# Substitutions in a nanobody directed at Mycobacterium leprae RimM

The site on ribosome maturation factor RimM from Mycobacterium leprae poses a mixed chemical problem. It consists mostly of loops, with a few strand segments, and sets nonpolar side chains beside acidic residues and lysines. A binder has to cover the nonpolar surface while compensating any polar groups that it removes from water.

Target sequence: MHAHGALLELTIGRVVKAHGIGGEVVVEIRTDDPASRFCPGNILRAKDFPRGGPERRYTVVYAREHGARLLVRLAGVSDRDAADALRGSLFVIDSLDLPPIDEPDTYYDHQLEGLQVRTMMGRDVGVVAEVLHTAAGELLAVRCDSGEVLVPFVGAIVKLVSLDDGIVEIDPPKGLLDL

Starting nanobody (VHH): QWQLVESGGGLVQAGGSLRLSCTASGFTFTKYAMGWYRQTAGNEREWVALIISPSMIYYADSVKGRFTISRDNAKNTVYLQMNSLKPEDTAVYYCTADRKGKPPGYYMYWGQGTPVTVSS

Structure prediction before any mutation:
Amino acid sequence: MHAHGALLELTIGRVVKAHGIGGEVVVEIRTDDPASRFCPGNILRAKDFPRGGPERRYTVVYAREHGARLLVRLAGVSDRDAADALRGSLFVIDSLDLPPIDEPDTYYDHQLEGLQVRTMMGRDVGVVAEVLHTAAGELLAVRCDSGEVLVPFVGAIVKLVSLDDGIVEIDPPKGLLDL
Amino acid sequence: QWQLVESGGGLVQAGGSLRLSCTASGFTFTKYAMGWYRQTAGNEREWVALIISPSMIYYADSVKGRFTISRDNAKNTVYLQMNSLKPEDTAVYYCTADRKGKPPGYYMYWGQGTPVTVSS
């Protein structure tokens, strides 16, 4: 299986300073998709720059806008001293740990037709037979043994499209796959 | 700049009801599927409900029959009516906006969350 793009370490933010007394940090944004990168529950990898040193991991509790920057609360960073210790740290991701983030990317219907559909848990569902364009949005019509399942083409349900591997992975709400 | 602002959370006794609201701005509301997630202490975020259109509404099994998601496109607002609440429903509830028809990894917007506590 091949990943999209080259394996790279991408900088998504830099800690500028502590904010307040409760452990928030001010983060300079180094990504065009900060809300996805700093989503609550995400685990951020932090590296000291320029000094180097061991990589550390922090779970995002929340992130919110602060002018042109973000205020980020990290689990375990609960006071100003802990937040100040992060000053200068870079938050990084591997390109493989992140869904591709791109300009509005449109798949042609024929690119999606024929892809094998499976759940994130590994269940084979079927093959995309058609893309339906409705007033409510796009649906993948997935042909399976028991008939046809309509899968809404939204990020909450469709988690991966890999044209190279010929697959679509979905996280369906229960009942979506019942015919 | 986009915003998702939740309201309506609070403390309620088991068997009670709450109505959560989430008002969106800064994007074309009708181009987004709207949803609710929740997070209890020590656990991963859990999907609760999704509304794409009046005919495409989905619920987690744990809330089906008790919760109702709806949206008012004229007010750029999504609602979660929560009835017959149980202590297990105690969580921070997050509003989400999910761009229709974009590839996976397209940015999903998340609100700041509104806490709900259900006492026994």

All structures and binding outcomes here are computed, and none has been tested by experiment. Residues are numbered sequentially along each chain rather than by an antibody scheme. In the starting model, CDR2 lies against target L139, P152 and V154, while CDR3 runs along target F153 to K159.

## Trial 1: P104G and G105D

With P104G and G105D in CDR3, the binder is predicted to bind far more strongly than the starting design, and it becomes the current lead. Binder P104 rests against target V158 and K159, whereas glycine, which has the amide hydrogen that proline lacks, forms a backbone hydrogen bond with V158. Binder position 105, previously without a lasting contact, gains a salt bridge to target K159. The pose shifts, and binder K102 engages target P104, D105 and G155. The new polar contacts plausibly explain the gain, although neither substitution is tested alone.

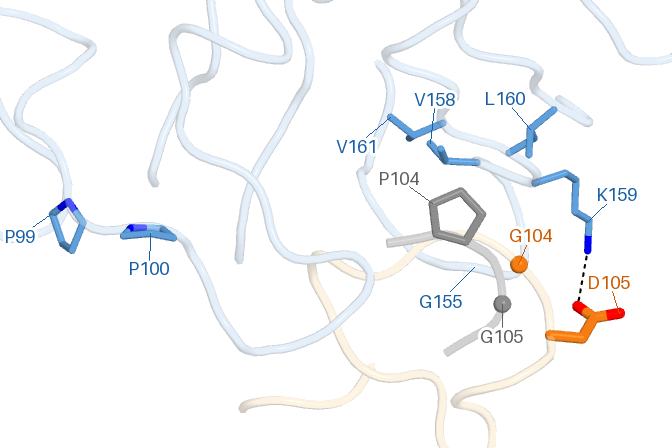
P104G and G105D near target G155, V158 and K159, with old side chains in gray, new ones in orange and target residues in blue. Throughout, dashed lines are the polar contacts of just the one model drawn; some don't hold up in repeat predictions, and the text doesn't count them.

## Trial 2: D98W and G101L

Predicted affinity with D98W and G101L declines sharply from the current lead. In the lead's CDR3, D98 hydrogen-bonds to the backbone of target G155 and A156, and G101 pairs with the backbone of target F153. The variant cannot be placed reliably, perhaps because bulky side chains prevent so close an approach.

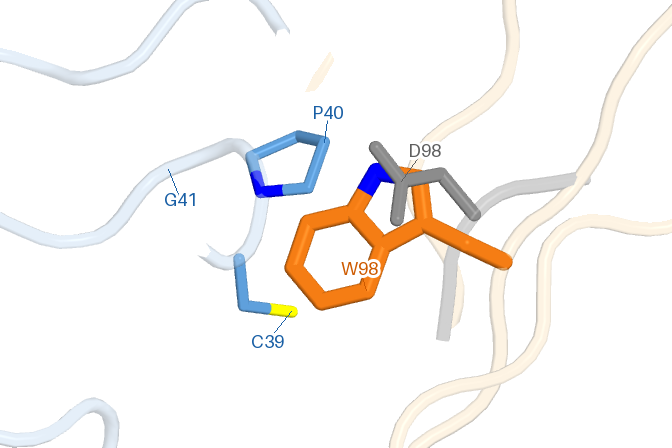
D98W, with the old binder laid onto the new pose, near target C39, P40 and G41.

## Trial 3: I52L and M56L

Once I52L and M56L are made in CDR2, the binder is expected to grip the target more tightly than the current lead, and both are kept. Binder L52 only grazes target P152 and V154, where isoleucine packs, and position 56 moves from target L139 and P152 to A136. Binder W47 and S53 gain contacts while A33 and L50 lose theirs. This exchange of packing does not clearly explain the improvement.

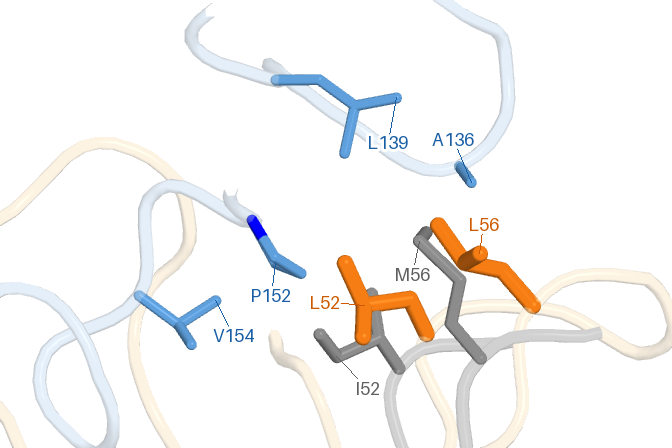
I52L and M56L with target A136, L139, P152 and V154.

## Trial 4: S53D and Y58V

The S53D and Y58V variant, set against the current lead, is modelled as a roughly equivalent binder and is not adopted. CDR2 position 53 touches target A136 as either residue. Valine trades the tyrosine's contacts with target P152 and L176 for P173, while binder L56 picks up target P152, which may compensate.

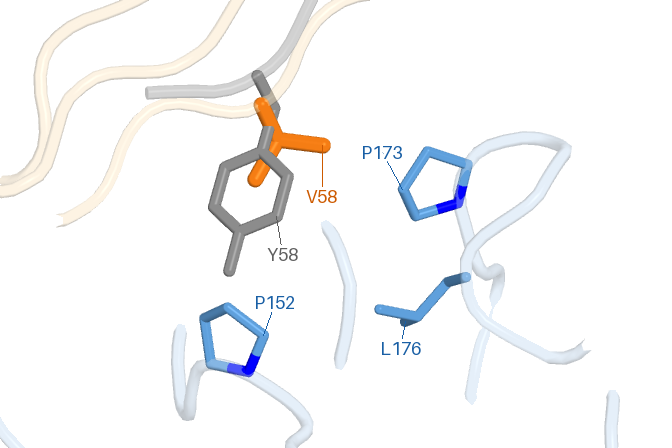
Y58V with target P152, P173 and L176.

## Trial 5: K102Y and G104P

With K102Y and G104P, the binder is predicted to bind far more weakly than the current lead. Binder K102 forms a salt bridge with target E103 and hydrogen bonds with target P104, T106 and G155, whereas tyrosine merely lies against target P104 and D105. The new proline removes the backbone bond to target V158, and the pose shifts. Either loss could be responsible.

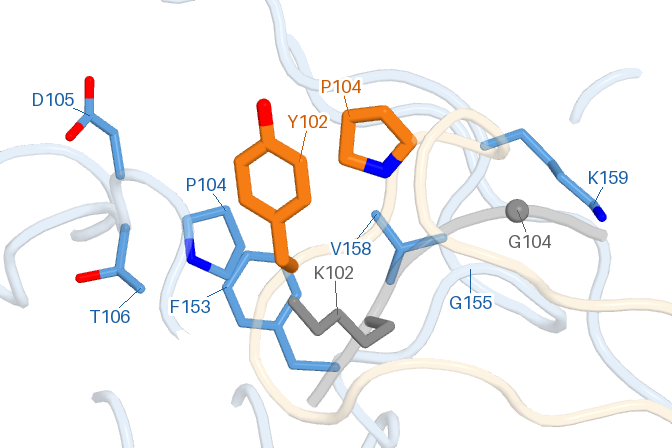
K102Y and G104P with target P104, D105, T106, G155 and V158.

## Trial 6: D105P and M108I

Computed affinity with D105P and M108I in CDR3 falls below that of the current lead. Proline gives up the salt bridge to target K159, while isoleucine settles against target G155, which methionine only brushes. The lost charge pair is the likelier cause, though this trial cannot separate the two.

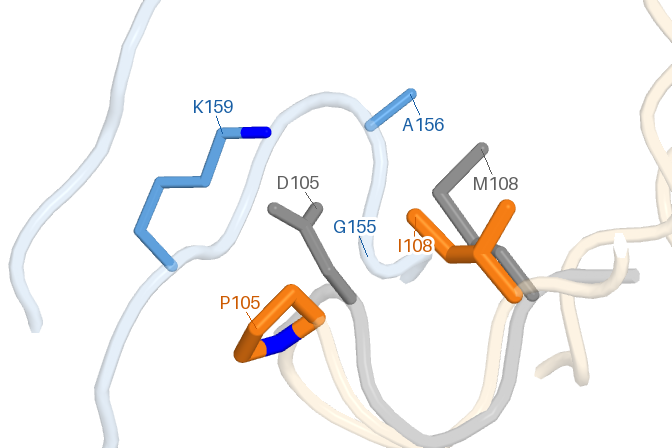
D105P and M108I with target G155, A156 and K159.

## Trial 7: D98E and K100L

Once D98E and K100L are made, the binder is expected to hold the target far more loosely than the current lead. Binder D98 and K100 both hydrogen-bond to target backbone, the latter at A136, and the variant has no dependable pose. Glutamate keeps the charge but may reach too far, and a leucine side chain cannot form a hydrogen bond.

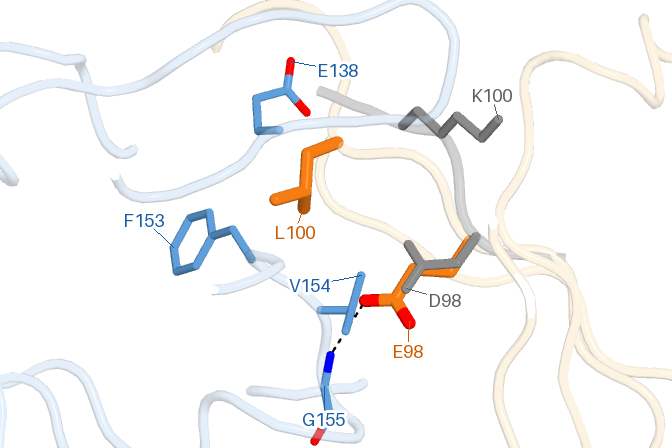
D98E and K100L, with the old binder laid onto the new pose, near target E138, F153, V154 and G155.

## Trial 8: M108I

The M108I variant is predicted to bind about as well as the current lead, and methionine stays. Isoleucine again turns a glancing contact into packing on target G155, without evident benefit. This points to D105P as the source of the decline in trial 6.

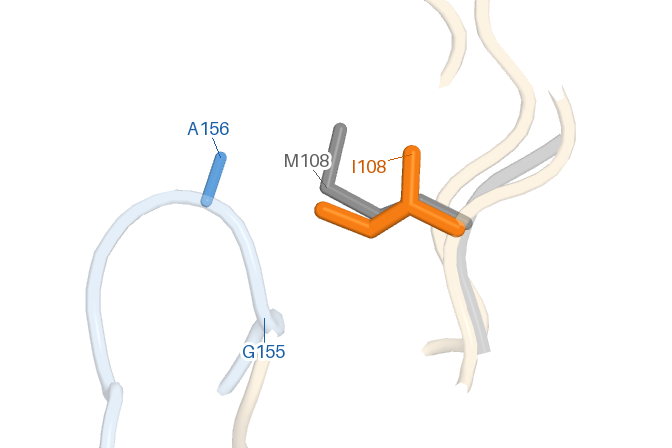
M108I with target G155 and A156.

## Trial 9: Y106D

With Y106D, the binder is predicted to bind slightly more strongly than the current lead, and the substitution is carried forward. Neither residue at this CDR3 position touches the target consistently, so the contacts leave the small gain unexplained.

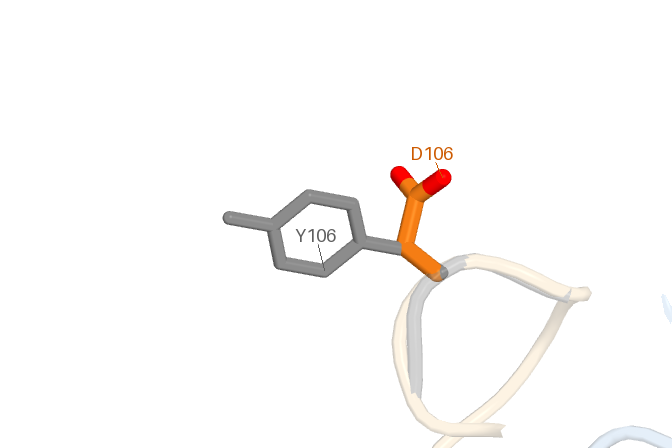
Y106D, with no target residue close enough to be drawn.

## Trial 10: K102R and D105P

Modelled affinity with K102R and D105P drops far below the current lead. Arginine preserves the salt bridge to target E103 but none of lysine's hydrogen bonds, and proline again forfeits the pairing with target K159. Binder P103 also loses part of its packing. The larger decline than in trial 6 suggests that positive charge alone is insufficient at binder position 102.

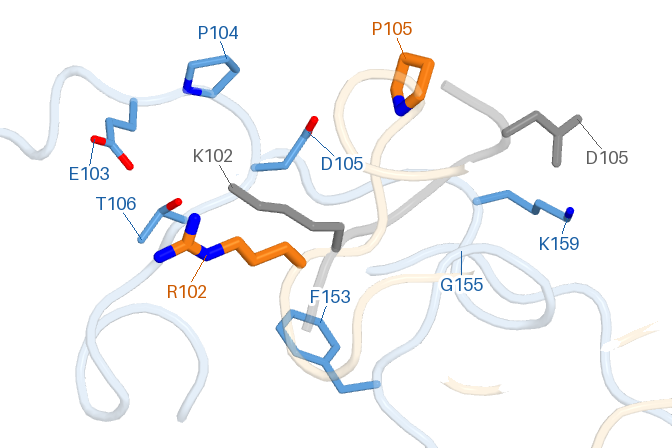
K102R and D105P with target E103, P104, D105, T106, G155 and K159.

## Trial 11: P103R

Once P103R is made, the predicted grip is far looser than that of the current lead. Binder P103 sits in a largely nonpolar pocket formed by target D105, Y107, F153, V158, L160 and V161. Arginine adds a salt bridge to target D105 and a hydrogen bond to target Y107, but no longer packs against F153 or Y107, and binder K102 loses its salt bridge. A long, charged side chain probably suits this pocket less than a compact ring does.

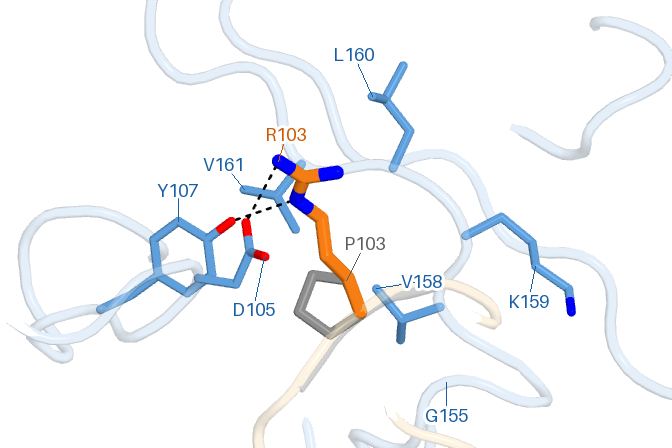
P103R with target D105, Y107, V158, L160 and V161.

## Trial 12: G104P

The G104P variant, set against the current lead, is computed to be a far weaker binder. Restoring the original proline removes the amide hydrogen available to target V158, and no reliable pose emerges. The lead appears to depend on that backbone bond, on glycine's conformational freedom, or on both.

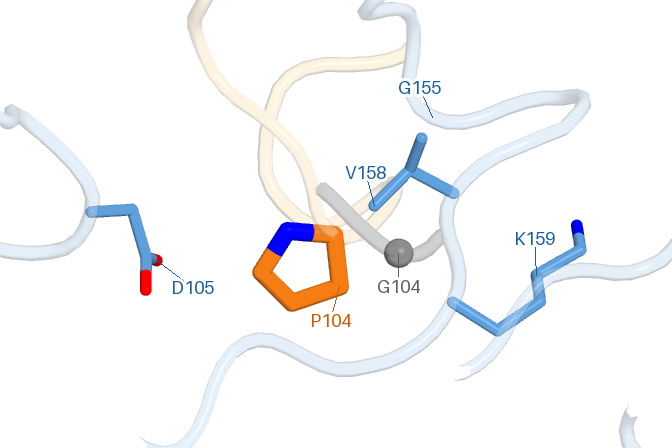
G104P with target D105, G155, V158 and K159.

## Trial 13: L52I and G101D

With L52I and G101D, the binder is predicted to bind far more weakly than the current lead. In the lead, L52 touches target P152 and G101 bonds to the backbone of target F153, but the variant's placement is uncertain. As in trial 2, a side chain at binder position 101 may obstruct the backbone pairing.

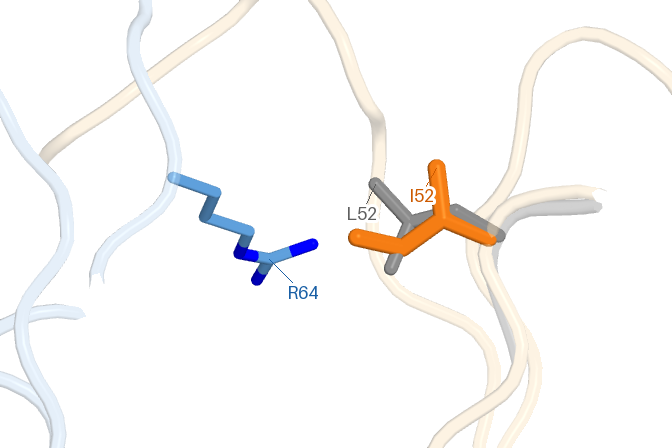
L52I, with the old binder laid onto the new pose, near target R64.

## Trial 14: L52W and S53I

Expected affinity with L52W and S53I shows a large decline from the current lead. Tryptophan extends beyond leucine's contact with target P152 to cover A136 through L139 and hydrogen-bonds to the A136 backbone. Binder position 53 stays against target A136. The added contacts do not account for the result, although crowding is possible.

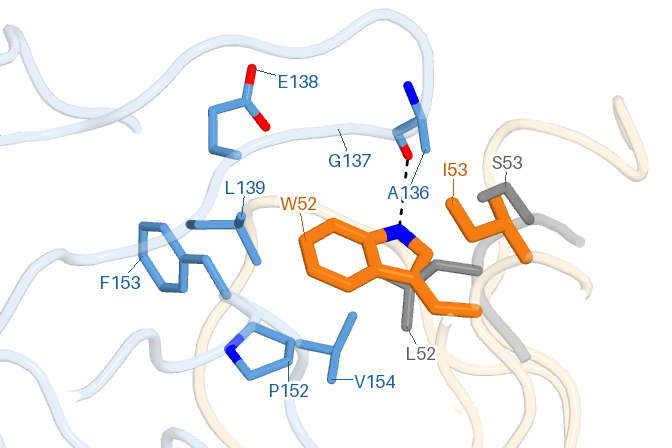
L52W and S53I with target A136, G137, E138, L139 and P152.

## Trial 15: D98M and P103W

Once D98M and P103W are made, the binder is modelled as gripping far more loosely than the current lead, with no trustworthy pose. Methionine lacks the carboxylate suited to the backbone of target G155 and A156, and tryptophan may be too large for the pocket that proline fills.

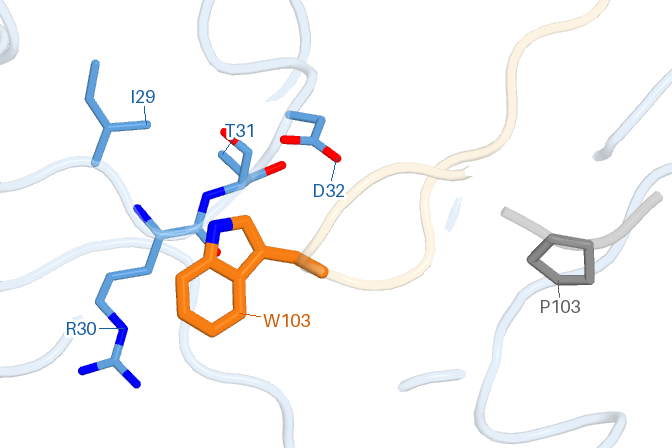
P103W, with the old binder laid onto the new pose, near target I29, R30, T31 and D32.

## Trial 16: L52I and D106E

The L52I and D106E variant is predicted to be a weaker binder than the current lead. Isoleucine adds target A136 and V154 to the P152 contact. Glutamate, unlike the shorter aspartate, brings its charge close to target D105, and this repulsion may outweigh the extra packing.

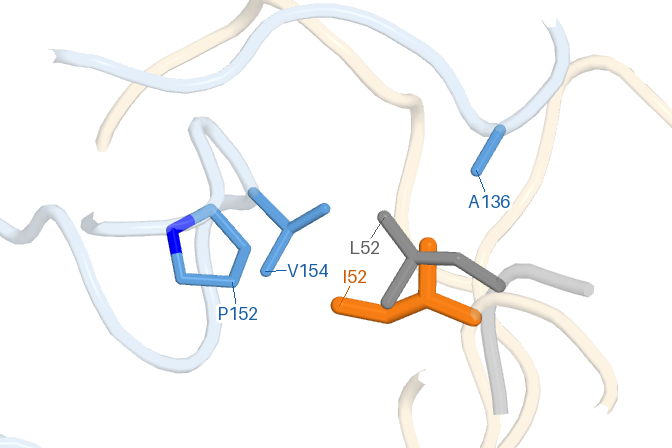
L52I with target A136, P152 and V154.

## The design with I52L, M56L, P104G, G105D and Y106D

The best design is the one from trial 9. Its interface is modelled with confidence, and it is predicted to bind far more strongly than the starting nanobody.

Final sequence: QWQLVESGGGLVQAGGSLRLSCTASGFTFTKYAMGWYRQTAGNEREWVALILSPSLIYYADSVKGRFTISRDNAKNTVYLQMNSLKPEDTAVYYCTADRKGKPGDDYMYWGQGTPVTVSS

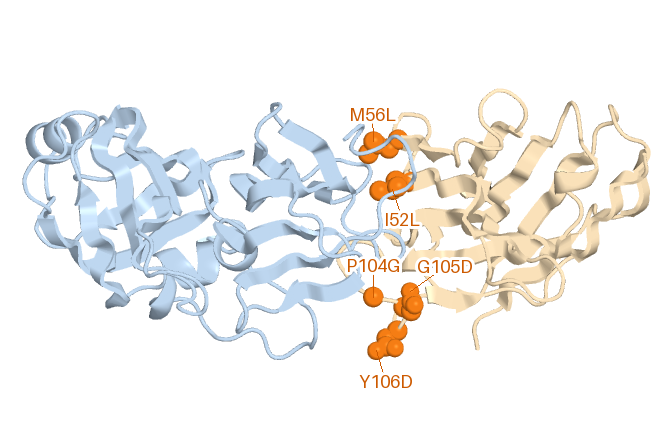
The final complex, with the target in pale blue, the binder in pale orange and side chains that differ from the start as orange spheres.

## What this target wants from a binder

The predictions favor a CDR3 that bonds directly to target backbone: binder D98 to target G155 and A156, K100 to target A136, G101 to target F153, and G104 to target V158. They also favor a compact proline at binder position 103 in the nonpolar pocket, lysine at 102 against the acidic target loop around E103, and aspartate at 105 opposite target K159. Single substitutions support binder P103 and G104, while the other preferences are inferred from paired changes.

In CDR2, the models favor leucines at 52 and 56 together, over target P152, A136 and L139. They tolerate binder S53D with Y58V, as well as M108I, and slightly prefer aspartate to tyrosine at binder position 106. They argue against proline at binder positions 104 and 105 and arginine at 103, and less directly against replacing D98 or G101, tryptophan at 52, or an acid that reaches toward target D105. Additional contacts do not by themselves raise predicted affinity at this site.